# Fitting a nanobody to molybdopterin synthase

A tryptophan in a loop, flanked by lysines and nonpolar side chains, marks this site on the catalytic subunit of molybdopterin synthase from Gammaproteobacteria.

Target sequence: MISIQQADFDVAAEYAALRDADPGAGAIATFSGLVRDSGDLSGVTGLFLEHYPGMTEQVIQGLIDEASSRWDVRRVRVIHRVGALALCDQIVFVGVSSAHRGDAFAACQFIMDALKTSAPFWKKEQTEEGEHWVEQKASDVERTDAWS

Starting nanobody: QVQLVESGGGLVQAGGSLRLSCAASGFTPGIVGMAWFRRAPGKEREFVAAIAFVRGSTYYADSVKGRFTISRDHAKNTVSLQMNSLRPEDTAVYYCAARQLGPDPDAYWSDTIYWGQGTRVTVSA

In silico complex, binder last:
Amino acid sequence: MISIQQADFDVAAEYAALRDADPGAGAIATFSGLVRDSGDLSGVTGLFLEHYPGMTEQVIQGLIDEASSRWDVRRVRVIHRVGALALCDQIVFVGVSSAHRGDAFAACQFIMDALKTSAPFWKKEQTEEGEHWVEQKASDVERTDAWS
Amino acid sequence: QVQLVESGGGLVQAGGSLRLSCAASGFTPGIVGMAWFRRAPGKEREFVAAIAFVRGSTYYADSVKGRFTISRDHAKNTVSLQMNSLRPEDTAVYYCAARQLGPDPDAYWSDTIYWGQGTRVTVSA
């Protein structure tokens, strides 16, 4: 199951969906990504993520399919938030069930790592007049350290 | 610092082709993907195409799928956008973007996005 959503989500409900009514599952591995103050973007206390609907889900489904071909995976649930996110918000949940703990950990870590390098989420920094794409090289001329 | 230089924009007739190029220069370790975006007059910037460096996967907006091809020259950190069967609605300023993983491996989202200055594409009827 894949969900790309603006709204927050309930980790307990996601865990229940991995566990419930599956007597063949011996292990569940989960990862939760949070928005934190990284220090690398001084003065920025939140983030805005944009994605391209449909395509993002296909990318994530491809990662799940690859993980399932490599490990004994029973259920996978991936939730990724988009839109405006504040510090300490949940941003991503990856949960994997398997008969075996080794497969659960490996598949969960693979999906999480691959999301970091492959998923087409793009940061969009908020401005005074609304939300715009983050130009890492600042507005037209001056904000260029991350852009240059 | 990563610097992105776009080239290849210009005027072309509908049905024609154009090839955009984006060269990344400067300190480039940790770049995991590059993309093209465009902004048409009076519209918000929109996604066009992307390529993920680690896996080689390519992604396209529905409006350009089948007509545009993104590709990478691994030796030069250069990406190209081949634009075929161009239409007047493809008229826009095209921006190259690069995504670099942040220095903190424990931060889930610490990536830096670099943007080029844009190259203008005009498709005449």

At the start, that tryptophan, Trp122, touched the binder's Ala35, Phe37, Arg99 and Ile113. Numbering is sequential along each chain, not by an antibody scheme. A script made each trial's substitutions in the best design so far, called the template. All structures and outcomes came from computation, not experiment.

## Trial 1: G33I/S110N

Neither Gly33 in the binder's CDR1 nor Ser110 in CDR3 had a steady target contact. The pair was computed to be favorable and entered the template. In a shifted pose, Ile33 lay against the target's Thr117, Ser118 and Trp122, while Asn110 only grazed target Ser38. Added nonpolar packing is a plausible reason, though neither substitution was tested alone.

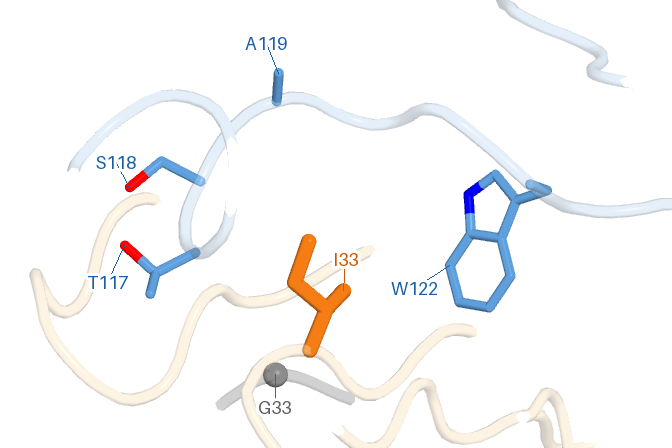
G33I, with the old residue gray, the new one orange, and target Thr117, Ser118, Ala119 and Trp122 blue. These views use one predicted model apiece and draw its polar contacts as dashes; only those that persist from model to model count as bonds in the text.

## Trial 2: W109Q

The binder's Trp109, in CDR3, rested on target Leu47, Leu49, Phe121 and Lys123. The glutamine variant was predicted to bind more weakly. The pose moved, and Gln109 instead met target Val35 and hydrogen-bonded to the backbone of Arg36. A smaller, polar side chain probably could not cover the largely nonpolar patch.

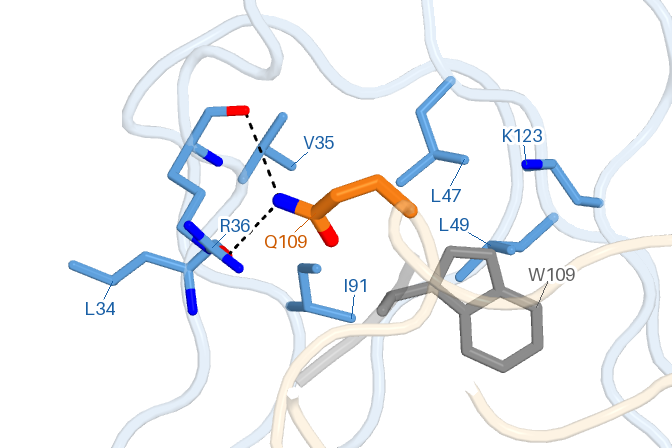
W109Q with target Val35, Arg36, Leu47 and Leu49.

## Trial 3: W109M

Methionine replaced the same tryptophan on the target's leucine and phenylalanine patch. It was strongly disfavored by the calculation. No reliable pose emerged, so contacts cannot explain the result.

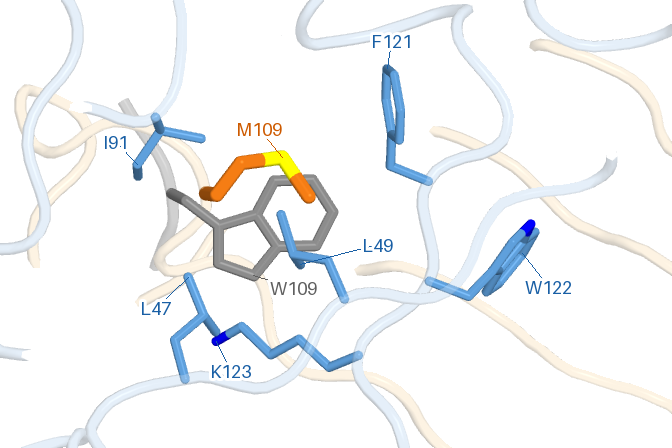
W109M beside target Leu47, Leu49 and Phe121.

## Trial 4: W109L

Leucine was next to take Trp109's place against that patch. This substitution was expected to reduce affinity. Leu109 still touched target Leu49 and made a backbone hydrogen bond to Lys123, but lost Leu47 and Phe121, suggesting that nonpolar character needs enough area behind it.

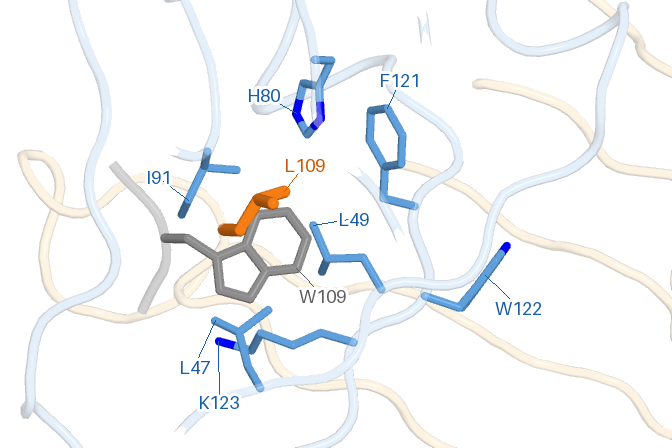
W109L among target Leu47, Leu49, Phe121 and Lys123.

## Trial 5: W109I

Trp109, still spanning the patch in the template, was changed to isoleucine. The variant was far inferior by the score, and tryptophan stayed. This binder could not be placed with confidence, but the replacements together suggest a need for the broad indole ring.

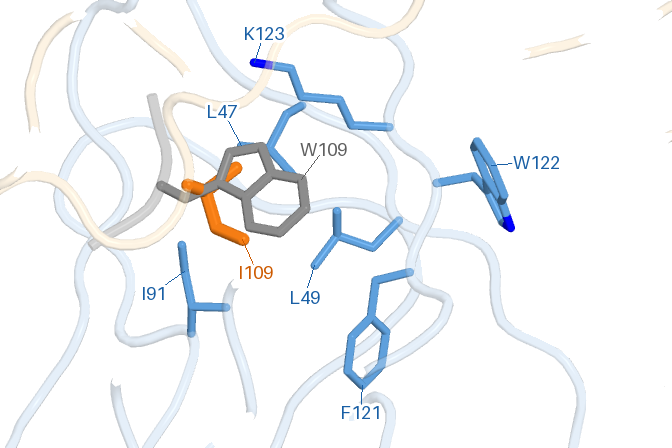
W109I near target Leu47, Leu49, Ile91 and Phe121.

## Trial 6: A35M

Ala35 in CDR1 touched the target's Trp122. With methionine there, the design was predicted to bind more tightly and became the template. Met35 kept that partner as the pose adjusted, bringing binder Phe47 onto Trp122 and binder Ala61 and Asp62 to target Tyr52. The longer, flexible side chain may fit the ring better, although several other binder residues lost touch with it.

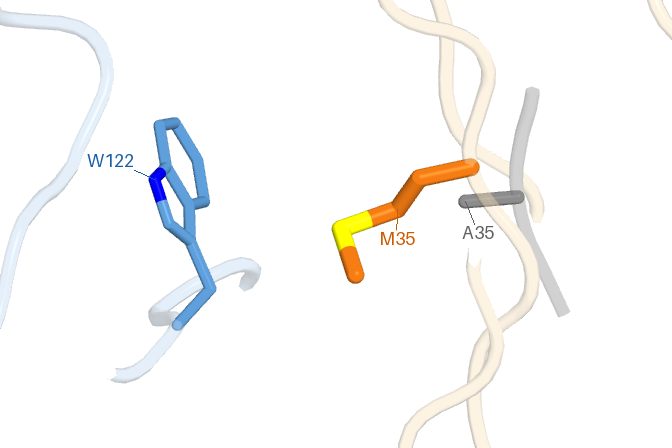
A35M next to target Trp122.

## Trial 7: A52L

Ala52 in CDR2 sat against target Ser118. Leucine was computed to be unfavorable. It reached the same serine, but the nanobody shifted and its Phe37 and Phe47 came off target Trp122. There was probably too little room for the extra bulk.

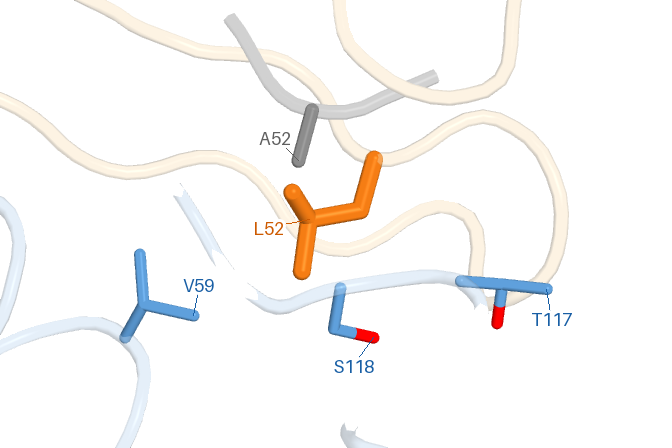
A52L with target Val59, Thr117 and Ser118.

## Trial 8: Y59V/D111E

Tyr59 in CDR2 contacted target Met55, Val59 and Pro120 and hydrogen-bonded to the Ser118 backbone. Asp111 in CDR3 formed a salt bridge with target Lys116 and a backbone hydrogen bond to Lys123. Changing both was expected to reduce affinity greatly. In the altered pose, the new valine kept the nonpolar contacts without the hydrogen bond, and Glu111 had no lasting partner. Either loss could be responsible.

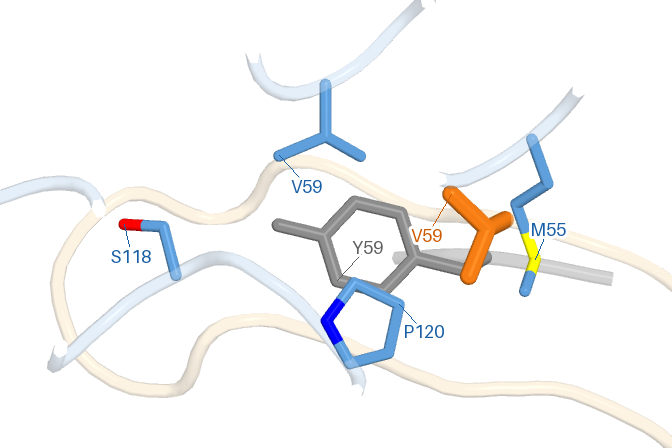
Y59V beside target Met55, Val59, Ser118 and Pro120.

## Trial 9: A52S/N110Q

The binder's Ala52 leaned on target Ser118, while its Asn110 brushed target Ser38 and Lys116. The calculation strongly disfavored this pair. Gln110 gained a hydrogen bond to Ser38, but the pose changed, Ser52 scarcely reached Ser118, and binder Tyr59 lost its bond to that residue. The loosened CDR2 fit may have outweighed the gain, though either substitution could have caused it.

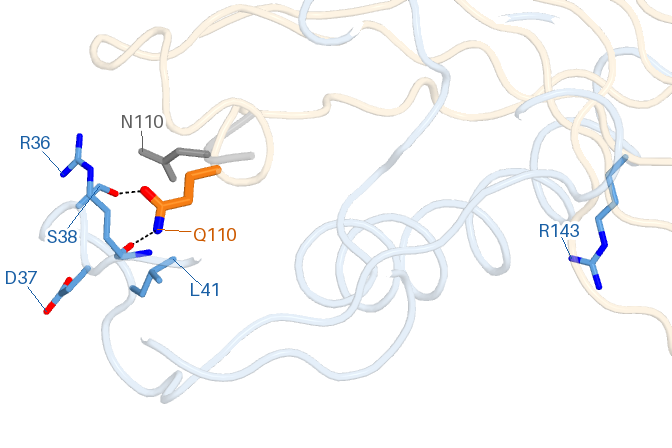
N110Q near target Arg36, Asp37 and Ser38.

## Trial 10: P105D

Pro105 in CDR3 had no persistent target contact in this template. Aspartate was superior by the score and was carried forward. Asp105 only skimmed target Lys116, so the contacts explain little. A negative charge near the lysine, or a freer loop backbone, may have helped.

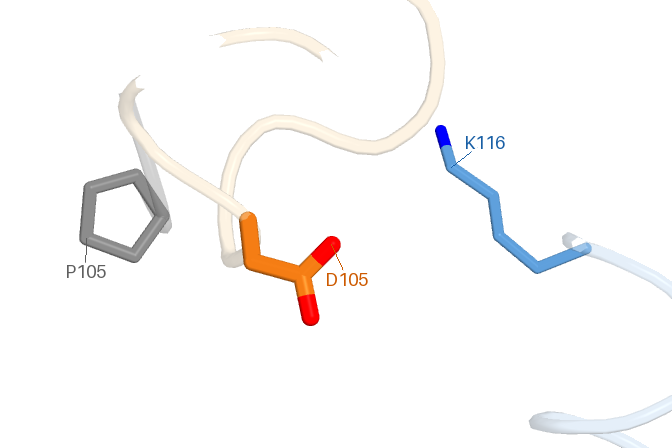
P105D with target Lys116.

## Trial 11: L101F/D106F

In CDR3, Leu101 lay against target Lys116, and Asp106 had no steady partner. The double phenylalanine variant was predicted to bind much more weakly. Phe101 met target Thr117 and Phe106 met Lys116, while binder Ile33 left Thr117 and Ser118 as the pose moved. Added bulk or lost negative charge could be the cause, and the two substitutions cannot be separated.

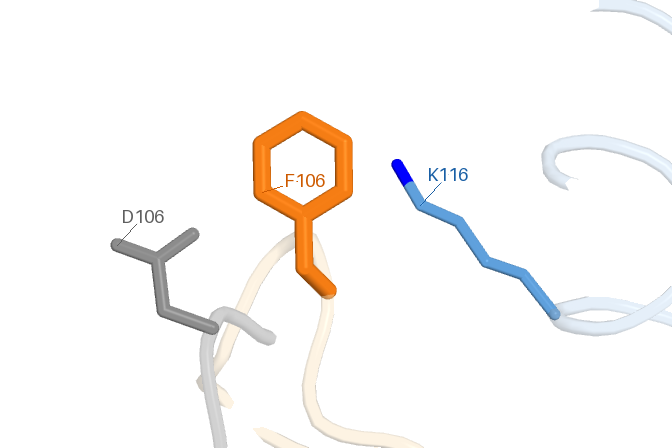
D106F near target Lys116, with the old binder laid onto the new pose.

## Trial 12: I113E

Ile113 in CDR3 touched target Trp122. Glutamate was expected to enhance affinity and joined the template. Glu113 kept that contact, lay along target Lys123 and hydrogen-bonded to its backbone. The pose shifted too, giving binder Arg39 a salt bridge with target Glu125, while binder Asp111 lost its bond to Lys123. Glutamate probably suits this spot because its carbon stem can pack while its tip makes polar contacts.

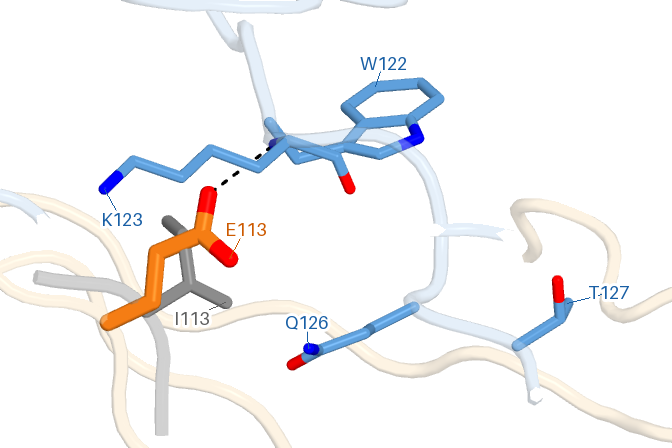
I113E beside target Trp122 and Lys123.

## Trial 13: T112I

Thr112 in CDR3 made no regular contact with the target. Isoleucine left predicted affinity about the same and was not kept. It found no partner either, which likely explains the indifference.

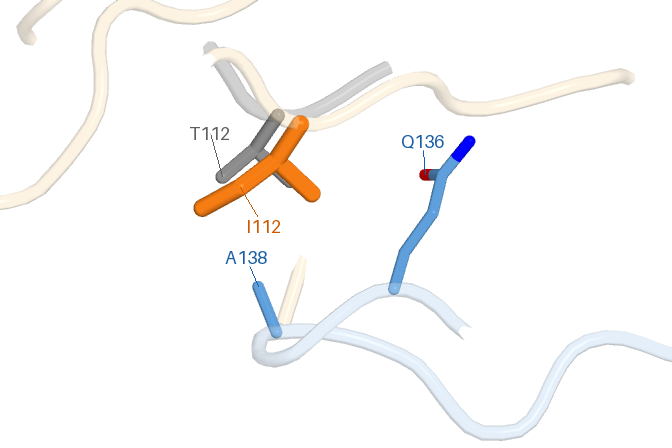
T112I with target Gln136 and Ala138.

## Trial 14: A107D

Ala107 in CDR3 rested on target Arg36. Aspartate was computed to be roughly neutral, so alanine stayed. Asp107 formed a salt bridge with Arg36 and a backbone hydrogen bond to target Lys116, but binder Asp106 lost its own bridge to the arginine. One charge pair apparently just replaced another.

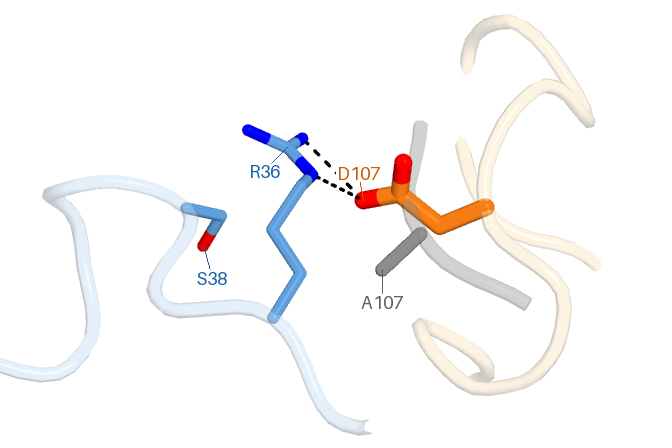
A107D near target Arg36 and Ser38.

## Trial 15: I33L

The binder's Ile33 contacted target Thr117 and Ser118. Leucine was neither favored nor disfavored by the calculation, and the template stood. Leu33 touched target Pro120 instead, perhaps an even exchange of packing.

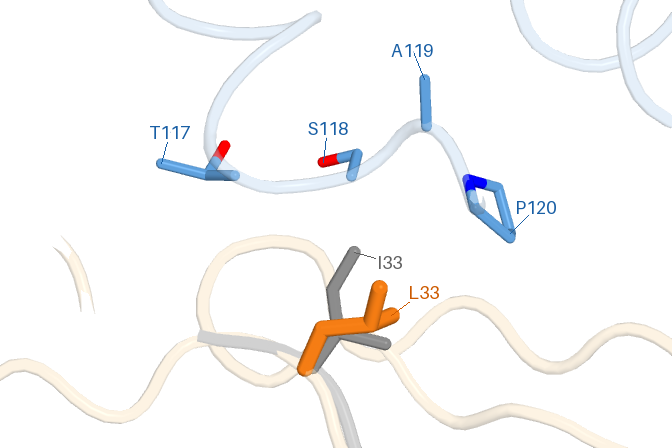
I33L among target Thr117, Ser118, Ala119 and Pro120.

## Trial 16: Y108W

Tyr108 in CDR3 nestled among target Phe31, Gly33, His80, Ile91, Val92 and Lys116, hydrogen-bonding to His80 and Lys116. Tryptophan was about equal by the score and was not adopted. Trp108 kept both bonds and reached target Met112 and Leu115, but lost Gly33. The pocket seems to accept either aromatic side chain.

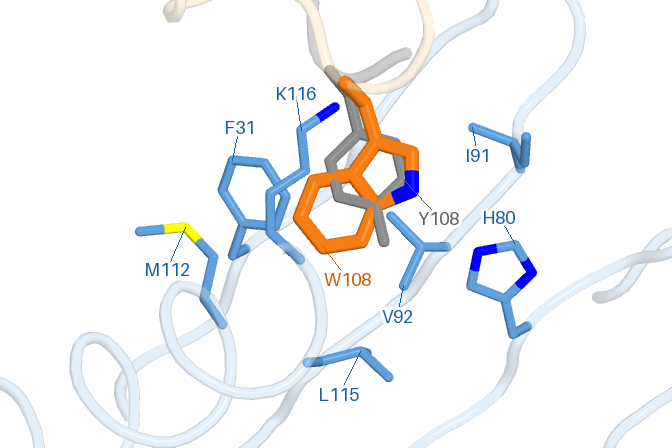
Y108W with target Phe31, His80, Ile91, Val92 and Leu115.

## Trial 17: V32S

Val32 in CDR1 leaned on target Thr117. Serine was computed to be unfavorable, so valine remained. Ser32 still touched Thr117, but in a shifted pose binder Ile33 lost its packing and binder Arg99 lost a hydrogen bond to target Lys116. Valine's nonpolar bulk may help seat CDR1.

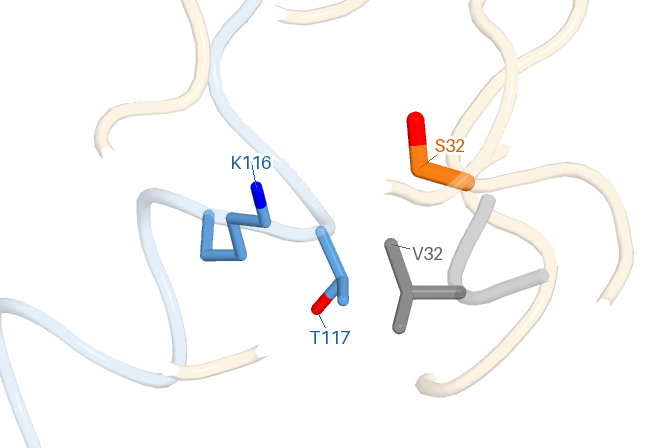
V32S beside target Lys116 and Thr117.

## The resulting design: G33I/A35M/P105D/S110N/I113E

The best design was the template established in trial 12. It was far superior to the start by the score, and its interface was predicted with confidence.

Final sequence: QVQLVESGGGLVQAGGSLRLSCAASGFTPGIVIMMWFRRAPGKEREFVAAIAFVRGSTYYADSVKGRFTISRDHAKNTVSLQMNSLRPEDTAVYYCAARQLGPDDDAYWNDTEYWGQGTRVTVSA

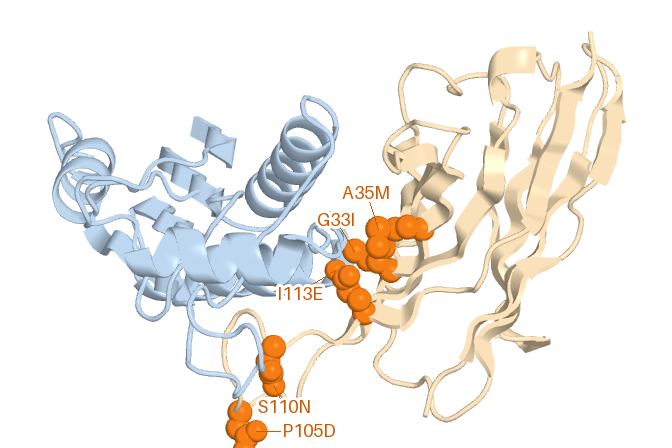
The whole final complex, with the target pale blue, the binder pale orange, and side chains that differ from the start as orange spheres.

## What this target wants from a binder

The predictions favor a binder that grips the target from Lys116 to Lys123. Nonpolar side chains at binder positions 32 and 33 cover the Thr117 end, while the binder's Met35, Phe37, Phe47 and Glu113 gather around target Trp122. Its Tyr59, Arg99 and Glu113 supply hydrogen bonds to the backbone of that stretch.

They also favor two large aromatics in CDR3: tyrosine or tryptophan at 108, and tryptophan at 109. Acidic binder residues appear to suit the surroundings of target Arg36, Lys116 and Lys123, though offering Arg36 another one brought no gain.

The changes to avoid, by these calculations, are a smaller side chain at binder position 109, bulk at 52 and serine at 32. The pairs Y59V/D111E, A52S/N110Q and L101F/D106F were strongly disfavored, with the share of each substitution unknown.